Client: The target is an isochorismatase-like domain-containing protein from Alphaproteobacteria: MSSRDLFGVTEADPPVLVCADLQCEYLAEGRKHLIADGDVIMARCRQLIALWRDNLWPVIHLKRIAQAAWFNPASNLTNWLDDFKPRPGELAFEHPLPSAYSSARFAEYMSNMRSMRCVLLGFSLDETVLSTVVDGFHRSHRYQVIADAVACRQACVGDVASYKLVVTKVISNFAGVLDSAELIGASGRLAV

The starting binder is a nanobody: QVQLQESGGGLVQAGGSLRLSCAASGRTDSIYIMGWFRQAPGKEREFVAAVLLSFDYTYYADSVKGRFTISRDNAKNTVFLQMNSLKPEDTAVYYCAGSRRFANLAARRLYDYWGKGTQVTVSS

The two are predicted to dock like this:
Amino acid sequence: MSSRDLFGVTEADPPVLVCADLQCEYLAEGRKHLIADGDVIMARCRQLIALWRDNLWPVIHLKRIAQAAWFNPASNLTNWLDDFKPRPGELAFEHPLPSAYSSARFAEYMSNMRSMRCVLLGFSLDETVLSTVVDGFHRSHRYQVIADAVACRQACVGDVASYKLVVTKVISNFAGVLDSAELIGASGRLAV
Amino acid sequence: QVQLQESGGGLVQAGGSLRLSCAASGRTDSIYIMGWFRQAPGKEREFVAAVLLSFDYTYYADSVKGRFTISRDNAKNTVFLQMNSLKPEDTAVYYCAGSRRFANLAARRLYDYWGKGTQVTVSS
């Protein structure tokens, strides 16, 4: 699916931005979920979120919350990162397992879309993003993952850049993969 | 064309309850979101509550959360606002609103259709 198809004029539903797990845990030094290249990836996420908000398109938020050693609601590390708090009226879904579809409410939201035009960014590429796009593929929910707006965990096999390339290749079997530049350029020509 | 008609406003003592109704008519099959806004004298219209019609996802302003409940009938042509534990600060004209866009539940600029409003007055 090309970026042009994603931003088609006057379709039933506008494109939806799904923000995966933009939470403090992923920036906490010394912890296993710490992402690589966080500052650069967050800057891109801010840009894409601003694009969606400026166009009055849906921005929805995924939050990992579990009764577990990680993502426990008793921990302040489950909090949204300051720049990524949902605005009033933006949809948010809590999910206990890596797949966003472990949220029954998210699964219901996705099942009720008239047309599937979903863009996915956030953390981590090798867990929540991977699990969600694979699960979505089997549900006929096809995502566009924004390669420069997703981050792998820093603790990985080999160097992070090579690891991210491999994980991105695997993801391309289940989802489209775009750079933000393609997305931003295409969106600037939409008429309503 | 969609027309929205509010009813159920009135005068009530603090601590009391009111139930507002909004009947939608016309080409209602294109509405994704229905919600309630309110406007007190000299203030801007503010968001109160809304529901995404496809699967009943609700959202409430912090000032009414826990006291107000938005709901709808099975026909999906009428939306209700149950207002409990009313306070003098809830005094306002309440407007029903509808949106053809599937985006944000609280953003006033996304709402295309508006009712004429119904007055709610909460006395101490």

Where do they meet?

Consultant: The site spans a target helix carrying Arg105 to Asn112, a strand at Leu91 to Phe93, and loops around Ala12, Leu56, Gly89 and Arg114. Nanobody numbering is sequential. All structures and outcomes here are computed, and none is confirmed by experiment. Each variant is compared with the template, the best design up to that point.

Client: What does p.Tyr57Leu do? This CDR2 tyrosine rests on target Leu91 and Phe93 and hydrogen-bonds to the Ala92 backbone.

Consultant: It is predicted to bind far worse, with no reliable pose. Leucine probably cannot replace the ring's reach and hydroxyl.

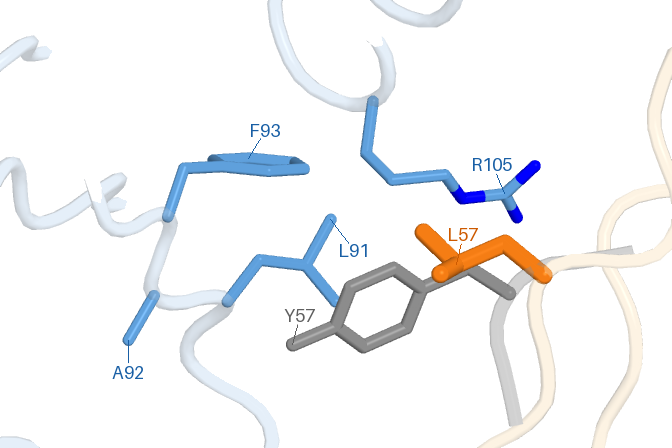
Binder p.Tyr57Leu beside target Leu91, Ala92 and Phe93, with the old side chain gray, the new orange and the target blue. The close-ups each come from a single predicted structure, whose polar contacts are dashed; the description keeps to bonds found in a majority of the models.

Client: And p.Ser54Ala+p.Tyr57Leu+p.Tyr59Ile? Also in CDR2, Ser54 touches target Asn112, while Tyr59 covers Pro88 and Gly89, bonding to the latter's backbone.

Consultant: Predicted affinity is far lower, and the placement is uncertain. Leu57 alone could account for that.

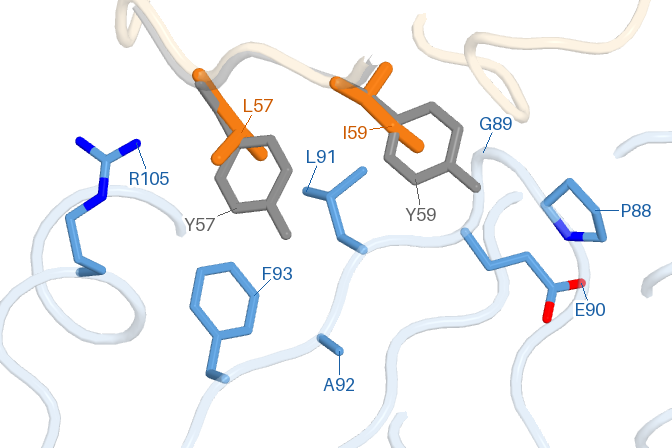
Binder p.Tyr57Leu+p.Tyr59Ile, overlaid on the template's pose, near target Pro88 to Phe93.

Client: What about p.Tyr57Phe+p.Phe102Leu+p.Asn104Ile? In CDR3, Phe102 meets target Tyr109, and Asn104 touches Gly89 and bonds to the Pro88 backbone.

Consultant: This is predicted to bind far worse, without a dependable pose. Losing the hydrogen-bonding groups at 57 and 104 may matter, but no change is isolated.

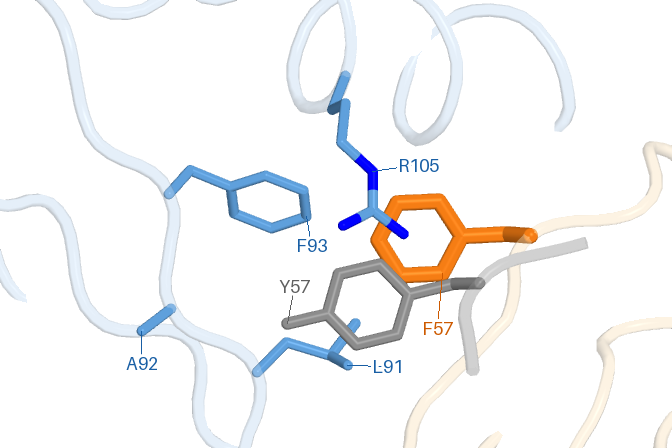
Binder p.Tyr57Phe near target Leu91, Ala92 and Phe93.

Client: How does p.Asp29Gln+p.Leu105Val+p.Arg109His fare? Asp29 in CDR1 grazes target Arg114. In CDR3, Leu105 pairs backbones with target Gly89 and touches Leu91, and Arg109 lies against Leu56.

Consultant: Its predicted affinity is much lower. Gln29 finds no steady partner, and His109 stays on Leu56. Val105 keeps the backbone bond but misses Leu91, while binder Ala103 leaves target Trp57 and Pro58. Thinner packing may be responsible.

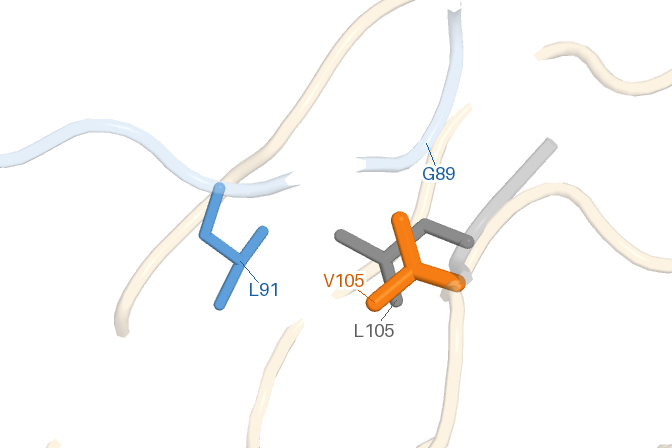
Binder p.Leu105Val beside target Gly89 and Leu91.

Client: And p.Tyr57His+p.Phe102Leu, replacing the rings on the target's strand and Tyr109?

Consultant: The pair is predicted to bind much worse, and no clear pose emerges. Both side chains shrink, perhaps leaving hydrophobic surface uncovered.

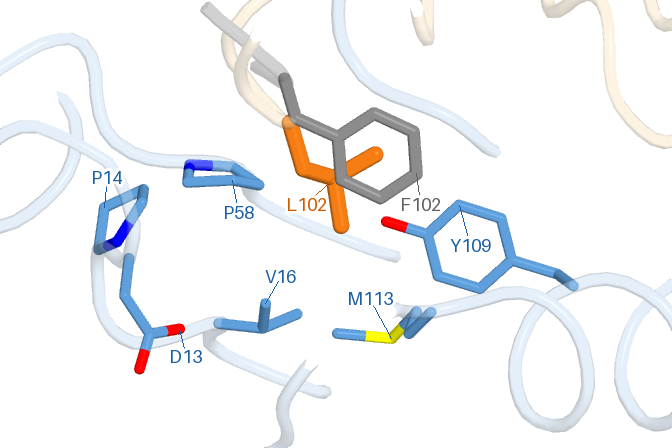
Binder p.Phe102Leu near target Pro58, Tyr109 and Met113.

Client: What of p.Tyr32Trp+p.Phe55Asn? Tyr32 in CDR1 bonds to target Arg114 and the Ala12 backbone. Phe55 in CDR2 lies against target Phe93, Arg105, Glu108 and Tyr109.

Consultant: Predicted affinity falls sharply, leaving the pose unresolved. Asparagine may be too small and polar for that helix face, or tryptophan too bulky at 32.

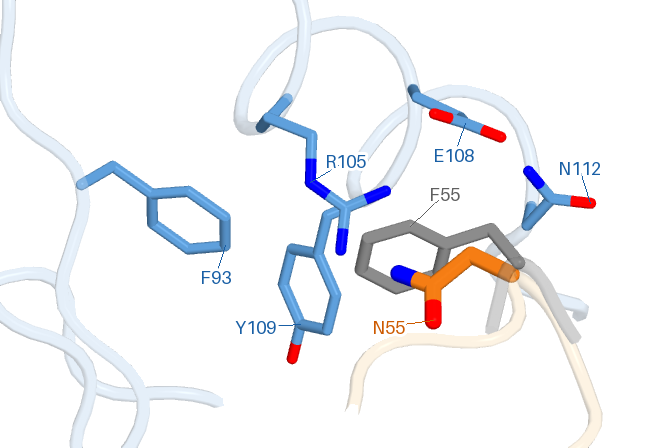
Binder p.Phe55Asn, overlaid on the template's pose, near target Phe93, Arg105, Glu108 and Tyr109.

Client: And p.Asp29Gln+p.Asn104Trp, at the light contact with target Arg114 and the bond to Pro88?

Consultant: It is predicted to bind far worse, with no trustworthy placement. Tryptophan could crowd the target loop, though Gln29 cannot be excluded.

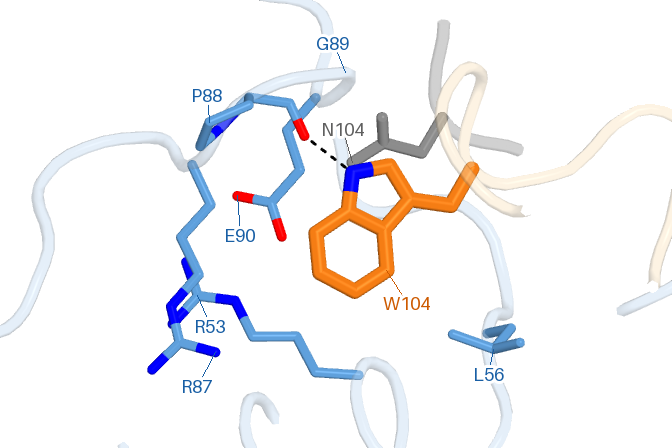
Binder p.Asn104Trp near target Leu56, Pro88 and Gly89.

Client: What about p.Ala106Arg? This CDR3 alanine only brushes target Pro88 and Gly89.

Consultant: Predicted affinity is far lower, and the nanobody has no settled position. There may be little room for a long, charged side chain.

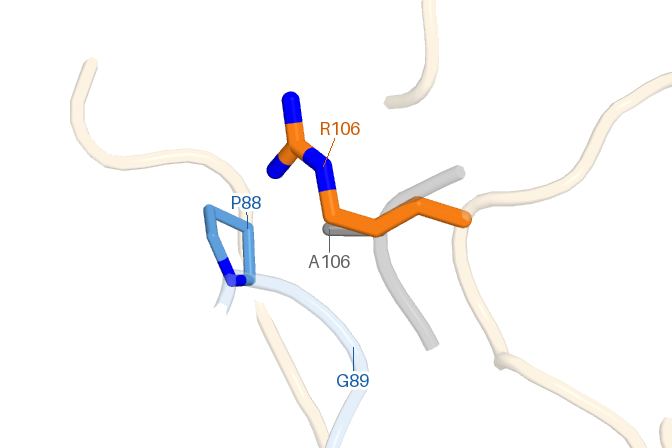
Binder p.Ala106Arg beside target Pro88 and Gly89.

Client: How about p.Tyr57Arg+p.Phe102His, again at the target's strand and Tyr109?

Consultant: That variant is predicted to bind much worse and lacks a reliable pose. Arginine may suit the hydrophobic strand poorly, but the effects cannot be separated.

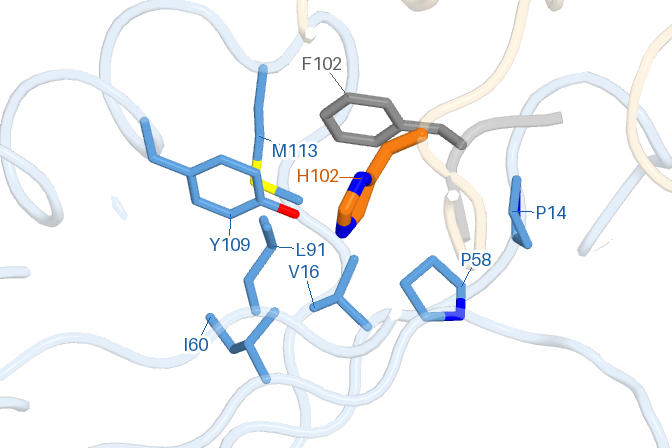
Binder p.Phe102His near target Pro58, Tyr109 and Met113.

Client: And p.Tyr57Asn alone, over target Leu91 and Phe93?

Consultant: Predicted affinity drops steeply, with no convincing pose. Since neither leucine nor asparagine substitutes, the large ring probably matters.

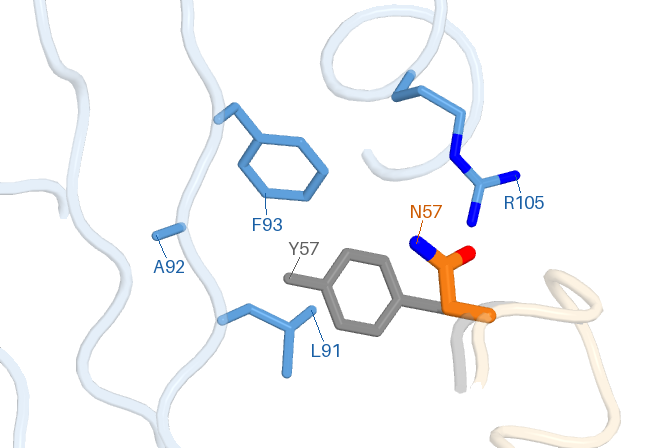
Binder p.Tyr57Asn, overlaid on the template's pose, near target Leu91, Ala92 and Phe93.

Client: What does p.Ser54Arg+p.Asp112Ala do? Ser54 touches target Asn112, whereas binder Asp112 in CDR3 has no steady contact.

Consultant: It is predicted to bind better and becomes the template. Arg54 only grazes Asn112, and Ala112 makes no lasting contact. Binder Phe102 gains target Ile60 and Met113, and Ala103 gains Leu56, though Tyr57 loses its Ala92 bond. The benefit may come indirectly, through CDR3 packing.

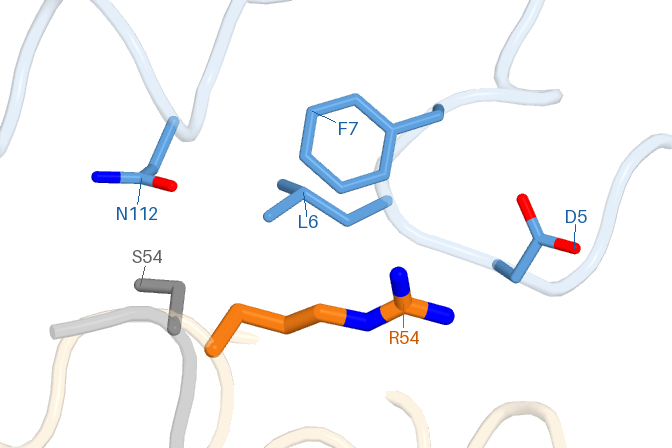
Binder p.Ser54Arg near target Asp5, Leu6, Phe7 and Asn112.

Client: And reverting with p.Arg54Ser, where arginine skims target Asn112?

Consultant: Predicted affinity is far lower. Serine skims Asn112 too, and binder Phe102 loses target Met113. Arginine evidently helps this template, although its own contacts do not explain why.

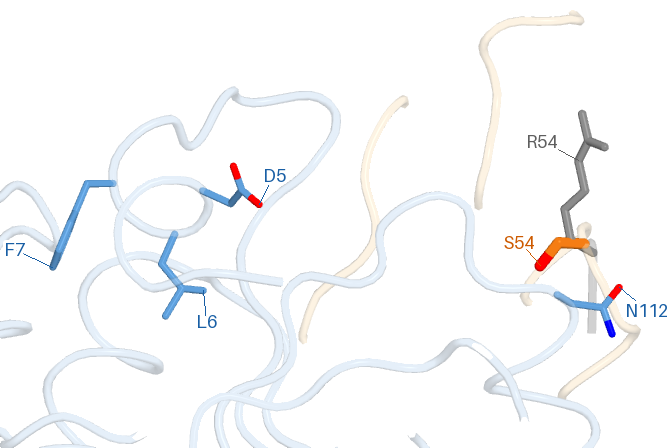
Binder p.Arg54Ser near target Asp5, Leu6, Phe7 and Asn112.

Client: What about p.Arg54Ser+p.Phe102Asp+p.Ala103Gly? Arg54 still skims target Asn112. Phe102 sits among target Pro58, Ile60, Leu91, Tyr109 and Met113, and Ala103 meets Leu56 and Trp57.

Consultant: This is predicted to bind better, so it is the new template. The pose shifts: Ser54 settles against Asn112, Asp102 touches Pro58 and hydrogen-bonds to Tyr109, and Gly103 makes only light contacts. Binder Arg100 and Asn104 gain backbone bonds with target Arg114 and Leu56 respectively, and Arg101 reaches Pro14. Smaller residues at 102 and 103 probably let CDR3 reseat, though neither earns the credit alone.

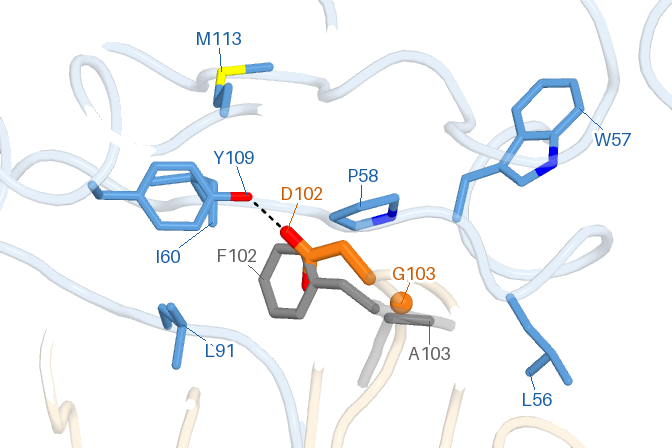
Binder p.Phe102Asp+p.Ala103Gly near target Leu56, Trp57, Pro58 and Tyr109.

Client: And p.Tyr32Ile+p.Asp102Glu+p.Arg109Tyr? Tyr32 rests on target Arg114, Asp102 bonds to target Tyr109, and Arg109 touches Leu56.

Consultant: Predicted affinity is lower. Glu102 and the new Tyr109 keep their predecessors' contacts, but Ile32 loses Arg114. Binder Asn104 also gives up its Leu56 bond, and Arg101 leaves Pro14. Those losses plausibly outweigh CDR2's renewed contacts with the target strand.

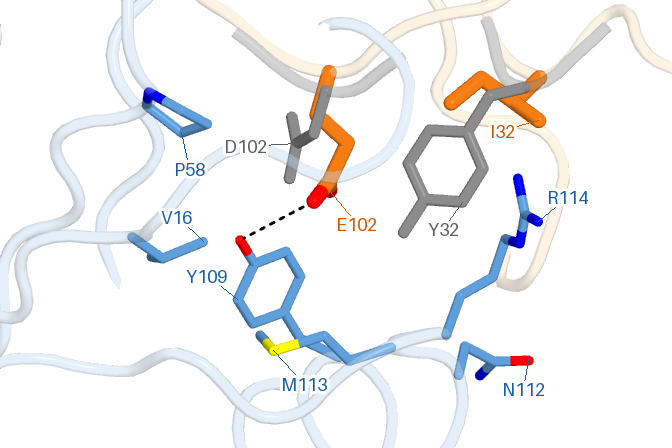
Binder p.Asp102Glu+p.Tyr32Ile near target Pro58, Tyr109 and Arg114.

Client: What of p.Leu110Val? This CDR3 leucine starts out on target Leu56 but has no steady contact in the current template.

Consultant: Valine is predicted to bind better and is carried forward. It meets Leu56, as binder Asn104's packing now does too, while Asp102 keeps its bond to target Tyr109 but stops packing against it. The shorter, branched side chain seems to fit the shifted loop.

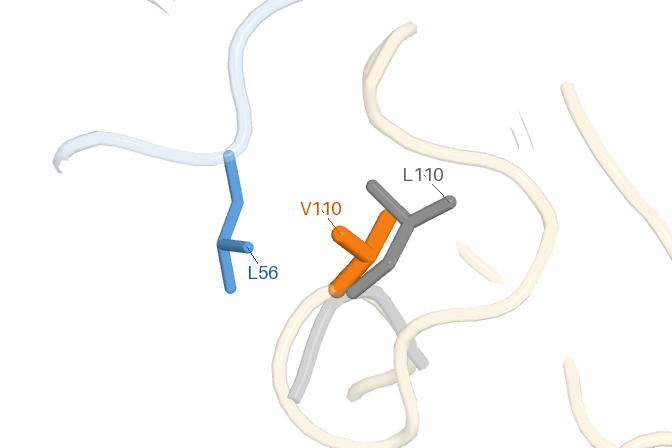
Binder p.Leu110Val beside target Leu56.

Client: How does p.Asp29Ser+p.Ser54Arg+p.Phe55Ile compare? Asp29 has no steady partner, Ser54 touches target Asn112, and Phe55 lies along the helix from Arg105 to Asn112.

Consultant: Predicted affinity is about the same, and the template stays. Ser29 remains free, while Arg54 bonds to the target's Asn112 backbone and reaches Arg114. Ile55 retains most helix contacts, trading packing on Arg105 for a backbone bond. Gains and losses may cancel.

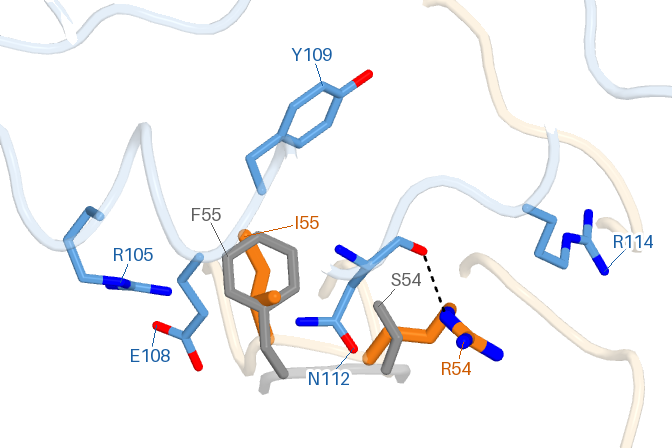
Binder p.Phe55Ile+p.Ser54Arg near target Glu108, Tyr109, Asn112 and Arg114.

Client: And p.Tyr32Phe+p.Leu105Ala? Tyr32 lies on target Arg114, and Leu105 on Gly89 and Leu91.

Consultant: The pair is predicted to bind worse. Phe32 keeps Arg114, and Ala105 keeps the backbone bond but, like valine earlier, misses Leu91. Binder Tyr59 and Arg100 lose their bonds to target Gly89 and Arg114. Shortening 105 is a plausible cause, though it is not isolated.

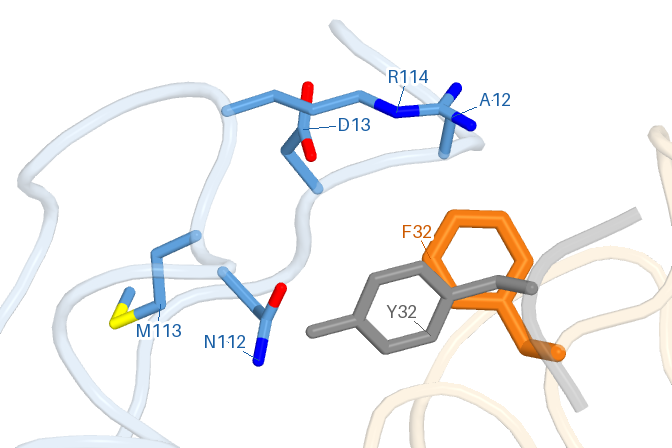
Binder p.Tyr32Phe near target Ala12, Asp13 and Arg114.

Client: Which design is best overall?

Consultant: The one carrying p.Phe102Asp+p.Ala103Gly+p.Leu110Val+p.Asp112Ala, with a confidently modelled interface and far higher predicted affinity than the start: QVQLQESGGGLVQAGGSLRLSCAASGRTDSIYIMGWFRQAPGKEREFVAAVLLSFDYTYYADSVKGRFTISRDNAKNTVFLQMNSLKPEDTAVYYCAGSRRDGNLAARRVYAYWGKGTQVTVSS

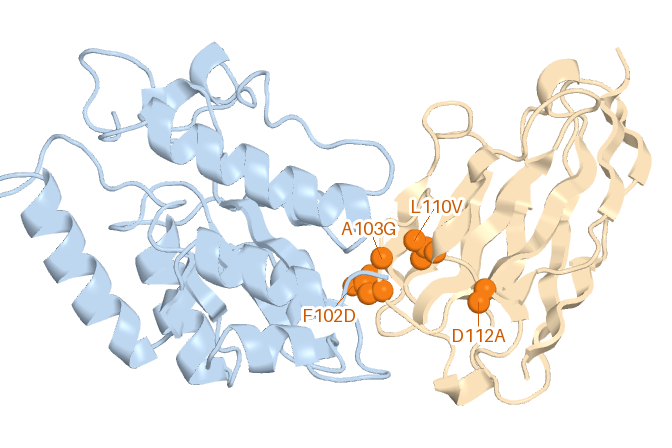
The final complex, with the target pale blue, the binder pale orange and side chains differing from the start as orange spheres.

Client: So what does this target want from a binder?

Consultant: The predictions favor tyrosine at binder position 57, over target Leu91 and Phe93, and a sizeable hydrophobic residue at 55, against the helix. At the target's Pro88 and Gly89 loop, they favor keeping Tyr59, Asn104, a small Ala106 and a Leu105 long enough to reach Leu91. Tyr32 covers target Arg114. In CDR3, they favor Asp102 bonding to target Tyr109, together with Gly103, and a compact Val110 against target Leu56. Position 54 depends on its surroundings, with arginine preferred in the Phe102 template and serine sufficient after the shift.

They disfavor leucine or asparagine at 57 and arginine at 106. Bulk at 104, a shorter side chain at 105 and replacing Tyr32 also look risky, although that evidence comes only from combined changes.